The binder covers a patch of the GIY-YIG domain-containing protein from a Puniceicoccaceae bacterium, where a stretch of strand lies between two helices. The patch mixes hydrophobic side chains with glutamates and exposed backbone.

Target: MSSYSQSGTWSVYIIRCADSTLYTGISTNVTRRFEEHTSSSPRSAKYLRGRTPLELIYAKEIGTQSEATIEERRIKALTKAQKLNLVAELS

Starting design, a 77-residue minibinder: QPPPATRAEIEAAFRRVERLLRRGNTQLAITTLLKLARQDEAAAEEVLRRALPHLSRRQRREVERDFGEFIRRWRAQ

Here is the predicted structure of the unmutated complex.
């Protein structure tokens, strides 16, 4: 059983862009990260800046940064249809 | 300035928030609330009030921390 703390737990998330493309990322606070992406924040991802409005469609707590990075890579390798299946399971 | 949320929008947001909380996806529920709050703060407060009985202690702490913080920041602008 791995140990973890609430303040350090990494999540994976998926954002749907206005052009319907999907962006996958990881963060310890998905709400804060998503709001950074939707605002004019210097910390927002360049890819997302021209694709507003954004919608957070998936978020899942994973664990360590290493574990979340592995899950992020797995999700990025999925087809759009497969990613949307993940979303539907949580809807 | 966006128009006030319709009753249909409020009910859809509540169903989504309730489902997400039941499944343990509190962060996605919070961002759903924040999206509604940017349109209509009173509507978001109604949805949250209706969802409160379904929150675990951990979920309540997350909502109060993250949802309340962003609303205060928006009002301070």
């Amino acid at each position: 059983m791995s140990s973890y703390s609430q303040s350090g737990t990494w999540s994976v998330y998926i954002i749907r862009c206005a052009d319907s493309t999907l962006y996958t990322g990881i963060s310890t606070n998905v709400t804060r990260r998503f709001e950074e992406h939707t605002s004019s924040s210097p910390r927002s991802a360049k890819y997302l800046r021209g694709r507003t409005p954004l919608e957070l469609i998936y978020a899942k707590e994973i664990g360590t940064q290493s574990e979340a990075t592995i899950e992020e890579r797995r999700i990025k390798a999925l087809t759009k249809a497969q990613k949307l299946n993940l979303v539907a399971e949580l809807s | 300035q966006p128009p006030p949320a319709t009753r249909a929008e409020i009910e859809a947001a509540f169903r989504r928030v309730e489902r997400l909380l039941r499944r343990g996806n509190t962060q996605l529920a919070i961002t759903t609330l924040l999206k509604l709050a940017r349109q209509d703060e009173a509507a978001a407060e109604e949805v949250l009030r209706r969802a409160l009985p379904h929150l675990s202690r951990r979920q309540r702490r997350e909502v109060e921390r993250d949802f309340g913080e962003f609303i205060r920041r928006w009002r301070a602008q």

The binder's second helix lies across target Thr31, Phe34 and Leu56. The loop before it meets the strand at target Ala59, the first helix reaches target Glu89 and Ser91, and the fourth approaches target Glu35 and Glu61.

All structures and outcomes here are computational predictions, and none has been measured. Each candidate is made from the working design, the best so far, and compared with it.

## Candidate 1: position 62

Binder Glu62, on the fourth helix, sits near the like charge of target Glu61. What does E62F do?

Result: The candidate comes out behind in the prediction. Phenylalanine removes the like charge, but the binder can no longer be placed with confidence. Contacts offer no explanation, and Glu62 stays.

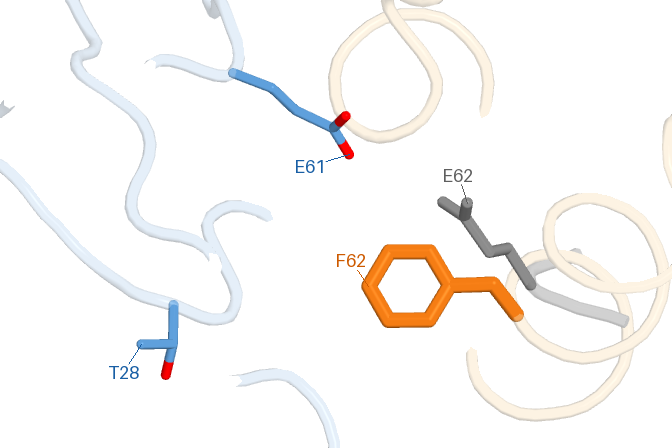
E62F near target Thr28 and Glu61, with the old side chain gray, the new one orange and target residues blue. These views use one predicted model apiece and draw its polar contacts as dashes; a bond that most other predictions lack is treated as absent in the text.

## Candidate 2: position 27

Binder Gln27, on the second helix, hydrogen-bonds to the side chain and backbone of target Thr31. How does Q27A fare?

Result: The prediction puts it ahead. Alanine gives up those bonds and rests against target Val30, while binder Leu28 gains contact with target Tyr58 and Ala59. A small side chain may let the helix settle more snugly. Q27A enters the working design.

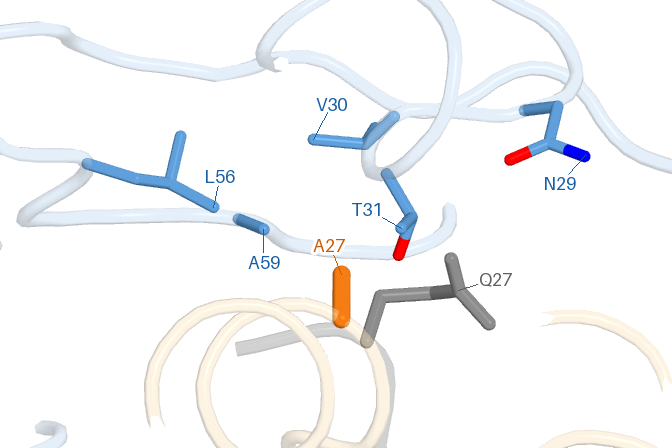
Q27A with target Val30, Thr31 and Ala59.

## Candidate 3: position 58

Binder Arg58, on the fourth helix, forms a salt bridge with target Glu61. What follows from R58F?

Result: This one falls behind in the prediction. Phenylalanine cannot pair with a carboxylate, and the modelled binding arrangement becomes uncertain. The charge pair probably helps, and Arg58 is retained.

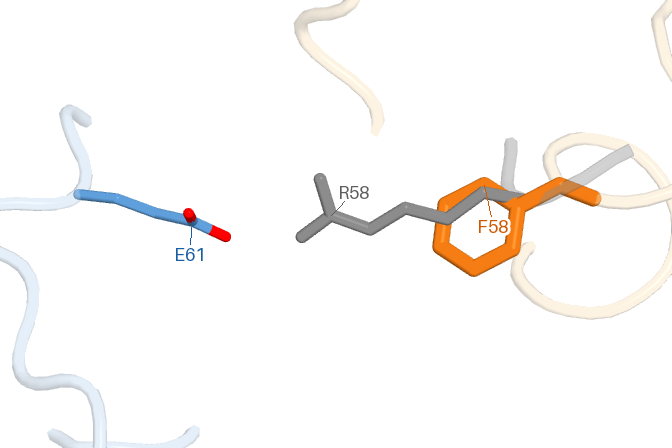
R58F beside target Glu61.

## Candidate 4: positions 24, 25 and 31

In the binder's loop, Gly24 has no stable contact and Asn25 hydrogen-bonds to the backbone of target Ala59. On its second helix, Thr31 touches target Thr31, Phe34 and Leu56. What happens with G24R, N25M and T31Y together?

Result: The trio comes out ahead in the prediction. Arg24 makes a backbone-to-backbone hydrogen bond with target Glu61. Met25 trades the asparagine's bond for packing against target Tyr58, Ala59, Lys60 and Leu90. Tyr31 lies against target Phe34, Glu55 and Leu56.

Elsewhere, binder Arg19 gains a hydrogen bond to the backbone of target Leu90, while binder Arg23, Leu28 and Leu34 lose touch with target Ser91, Ala59 and Glu35, respectively. Broader packing may outweigh those losses, though this comparison credits no single change. All three carry forward.

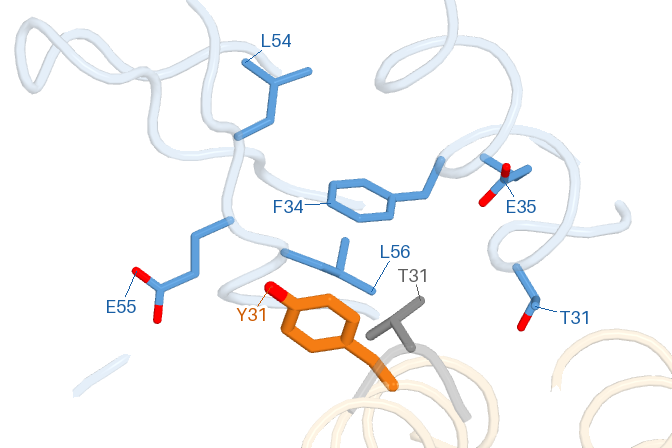
T31Y with target Phe34, Glu55 and Leu56.

## Candidate 5: position 27

Binder Ala27 rests against target Val30. How does A27V, a larger hydrophobic side chain, compare?

Result: It lands far behind in the prediction, with no reliable placement of the binder. Valine branches right next to the backbone and may crowd a spot that alanine fits and flexible glutamine can bend away from. Ala27 remains.

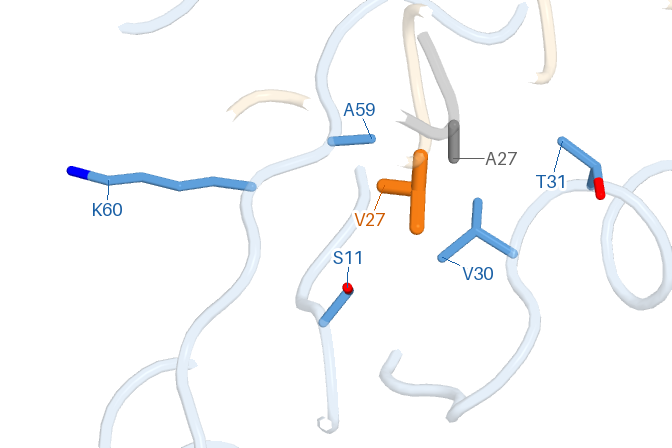
A27V with target Val30, Thr31 and Ala59.

## Candidate 6: position 31

Binder Tyr31 spans target Phe34, Glu55 and Leu56. What does Y31A do?

Result: The prediction places it far behind. Alanine reaches only Leu56, suggesting that the ring's wider coverage matters. Tyr31 stays.

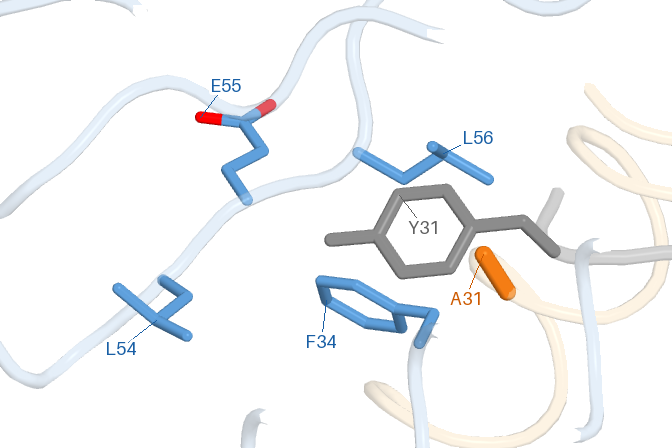
Y31A with target Phe34, Glu55 and Leu56.

## Candidate 7: position 31

What about Y31W, which gives the binder a larger aromatic group at the same spot?

Result: Tryptophan trails far behind in the prediction and is not adopted. Where tyrosine has three target neighbours, there is now no trustworthy model of the interface. The double ring may be too broad for the site.

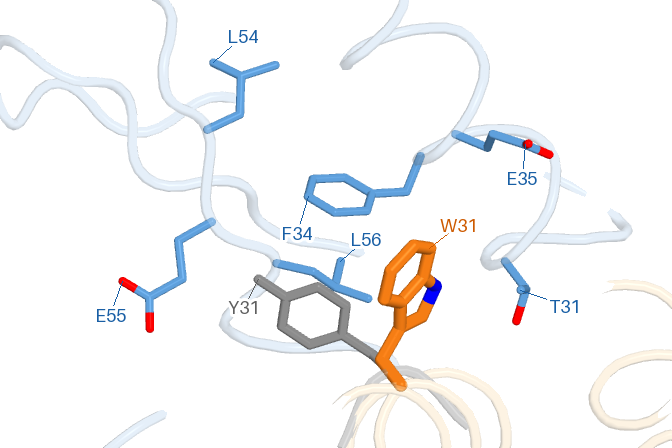
Y31W with target Phe34, Glu35, Glu55 and Leu56.

## Candidate 8: position 31

How does Y31R fare, putting a long, positive binder side chain near target Glu55?

Result: It comes out far behind in the prediction. Arginine still touches target Phe34 and Leu56, but loses Glu55 and forms no salt bridge. A flexible, charged chain probably covers this hydrophobic spot less well than tyrosine, which is kept.

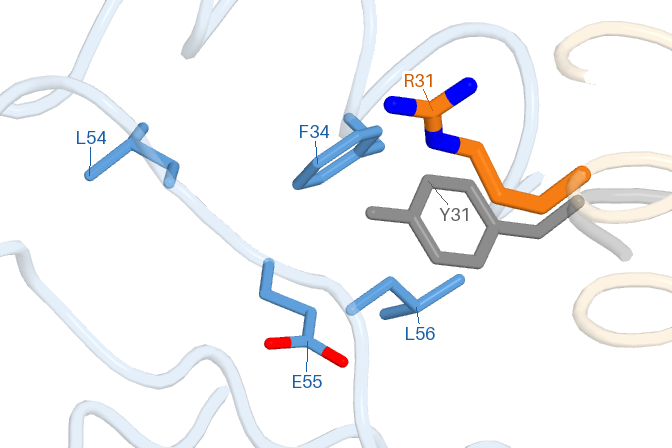
Y31R with target Phe34, Glu55 and Leu56.

## Candidate 9: position 34

Binder Leu34, on the second helix, has no lasting contact with the target in the working design. What does L34Q bring?

Result: The candidate moves far ahead in the prediction. Gln34 only grazes target Thr31 and Glu35, and binder Phe70 loses its packing on both. Further away, binder Thr26 gains a hydrogen bond from its backbone to target Glu61.

A polar side chain may suit this polar rim better than leucine, or allow a small shift of the helix, but the contacts do not fully explain so large a gain. L34Q joins the working design.

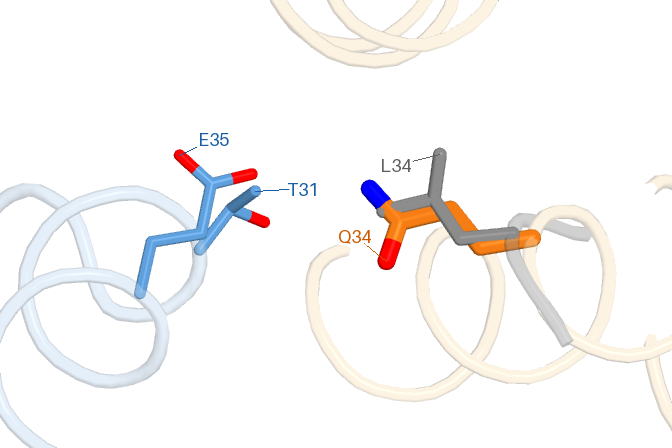
L34Q with target Thr31 and Glu35.

## Candidate 10: positions 23, 25 and 28

Binder Arg23 ends the first helix and hydrogen-bonds to the backbone of target Glu89, while binder Met25 and Leu28 lie along the target strand. What do R23P, M25R and L28V do together?

Result: They leave the design far behind in the prediction. Pro23 has no stable contact. Arg25 still touches target Leu90, but gives up packing on the strand and brings a positive charge near target Lys60. Val28 keeps target Leu56 and Tyr58, exchanging Ile57 for Ala59, and binder Thr26 loses its bonds to target Glu61.

Charge repulsion and proline's restricted backbone are both plausible causes, but cannot be separated here. None of the changes is kept.

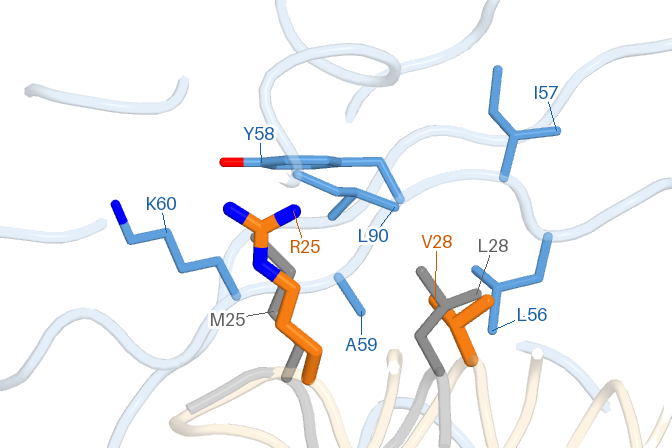
M25R and L28V with target Leu56, Tyr58, Lys60 and Leu90.

## Candidate 11: positions 23, 24 and 25

What happens when R23L is combined with R24G and M25N, which restore the binder's original loop residues?

Result: The combination comes out behind in the prediction and is set aside. Leu23 loses the bond to target Glu89, and Gly24 loses arginine's backbone bond, packing and salt bridge with target Glu61. Asn25 bonds to and touches target Ala59, covering less than methionine does. Binder Leu20 also parts from target Leu90, and binder Thr26 from Glu61. The cost may be spread over several of these losses.

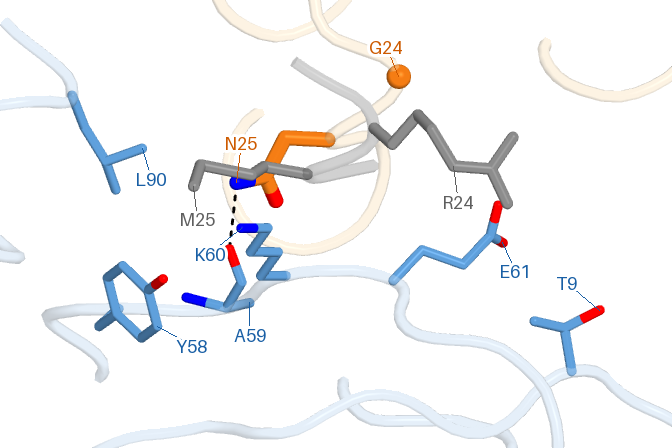
M25N and R24G with target Ala59, Lys60, Glu61 and Leu90.

## Candidate 12: position 24

How does the binder fare with R24G alone?

Result: The prediction ranks it behind. Glycine only brushes target Glu61, without the salt bridge or backbone bond. Binder Met25 slips off target Tyr58 and Ala59, and binder Leu20 off target Leu90. This isolates a benefit from Arg24, which seems both to hold Glu61 and to steady the loop. It stays.

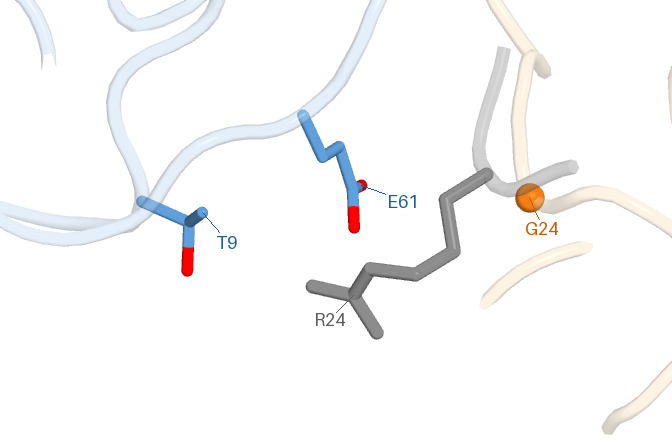
R24G with target Thr9 and Glu61.

## Candidate 13: position 20

Binder Leu20, on the first helix, leans against target Leu90. What does its isomer do in L20I?

Result: Isoleucine drops far behind in the prediction. It still touches Leu90, though binder Leu28 loses contact with target Tyr58. Branching nearer the backbone may disturb how the binder's helices fit together, but the contacts explain little of this large setback. Leu20 is retained.

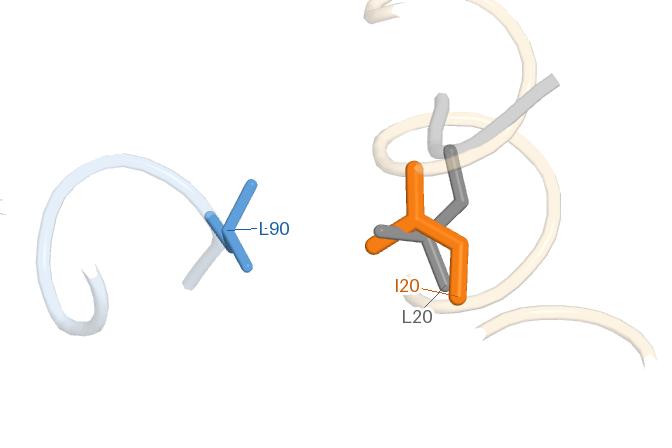
L20I beside target Leu90.

## Candidate 14: position 31

What follows from Y31N, a short polar side chain in place of the binder's tyrosine?

Result: Asparagine finishes behind in the prediction, so Tyr31 remains. It touches target Leu56 but misses Phe34 and Glu55, again pointing to lost coverage. Contacts do not show why it costs less than alanine, which reaches the same residue.

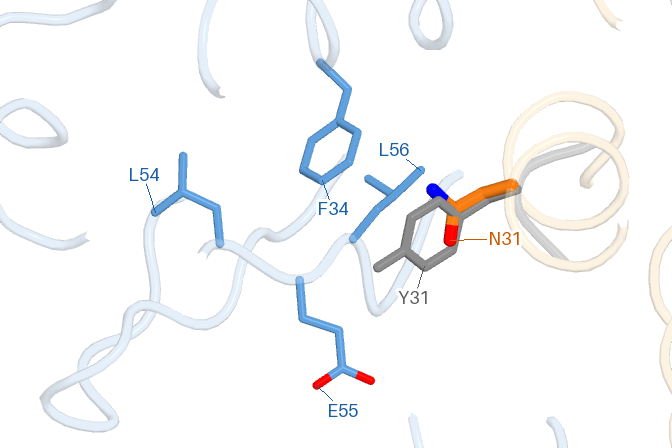
Y31N with target Phe34, Glu55 and Leu56.

## Candidate 15: positions 16, 27 and 28

Binder Arg16, on the first helix, lightly touches target Leu90. Binder Ala27 meets target Val30, and binder Leu28 covers target Leu56, Ile57 and Tyr58. How do R16A, A27I and L28V fare together?

Result: The set comes out far behind in the prediction and is dropped. The binder's position is too uncertain to read new contacts. Ile27 branches like the valine tried there and may crowd the site similarly, but the other changes could also contribute.

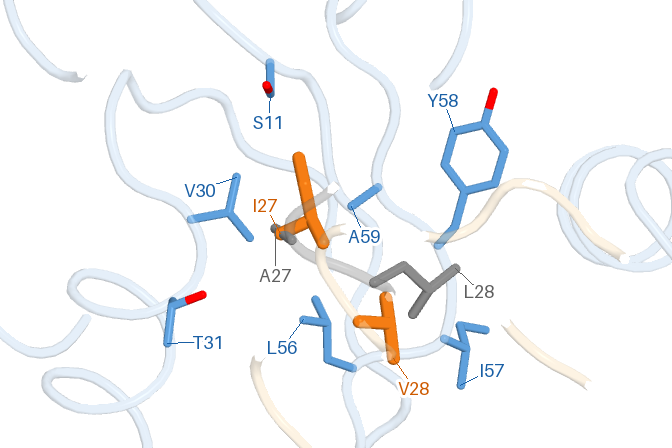
L28V and A27I with target Val30, Thr31, Leu56 and Tyr58.

## Candidate 16: positions 26, 28 and 30

On the binder's second helix, Thr26 hydrogen-bonds to target Glu61, Leu28 lies on the strand, and Ile30 grazes target Thr31. What do T26S, L28R and I30L do together?

Result: The prediction puts them far behind, with no dependable arrangement of the complex. Placing arginine's charge against hydrophobic target residues is a plausible cause, although no change is isolated. The working design stands.

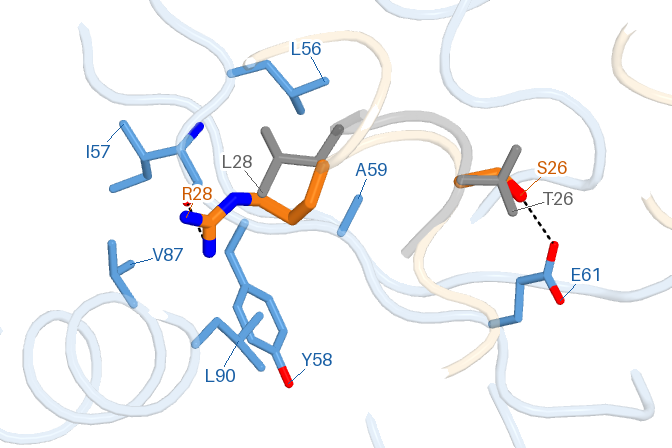
L28R and T26S with target Leu56, Ile57, Tyr58 and Glu61.

## What the target wants

The overall best is candidate 9, carrying G24R, N25M, Q27A, T31Y and L34Q. It comes out far ahead of the starting design in the prediction, with a confidently modelled interface.

Final design: QPPPATRAEIEAAFRRVERLLRRRMTALAIYTLQKLARQDEAAAEEVLRRALPHLSRRQRREVERDFGEFIRRWRAQ

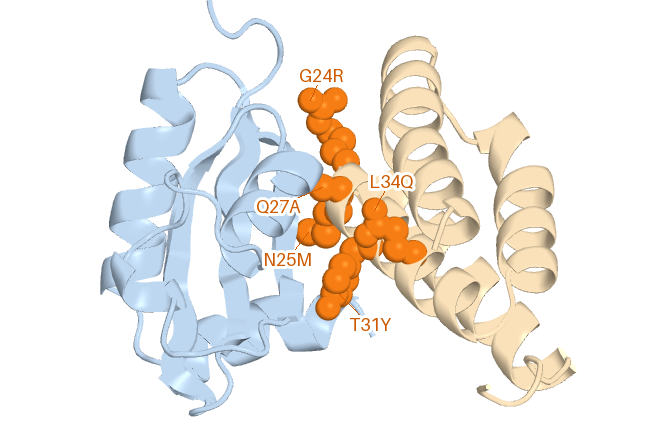
The final complex, with the target pale blue, the binder pale orange and side chains that differ from the start as orange spheres.

The predictions favor closely fitted packing from the binder's second helix: a small alanine at 27 against target Val30, and tyrosine at 31 across target Phe34, Glu55 and Leu56. Binder Leu20 covers target Leu90. Binder Met25 and Leu28 extend the packing along the strand, though neither is tested alone.

Around this core, the predictions favor polar partners. Target Glu61 takes salt bridges from binder Arg24 and Arg58 and hydrogen bonds from binder Thr26. At the rim near target Glu35, glutamine is preferred to leucine at binder position 34. The final model also has binder Arg73 pairing with Glu35, and binder Arg19 and Arg23 bonding to the backbone of target Leu90 and Glu89.

In the binder, the predictions argue against branching close to the backbone at 20 and 27, glycine at 24, phenylalanine at 58 or 62, and alanine, asparagine, arginine or tryptophan at 31. Positive charge at 25 or 28 also looks unpromising, on the weaker evidence of combined changes.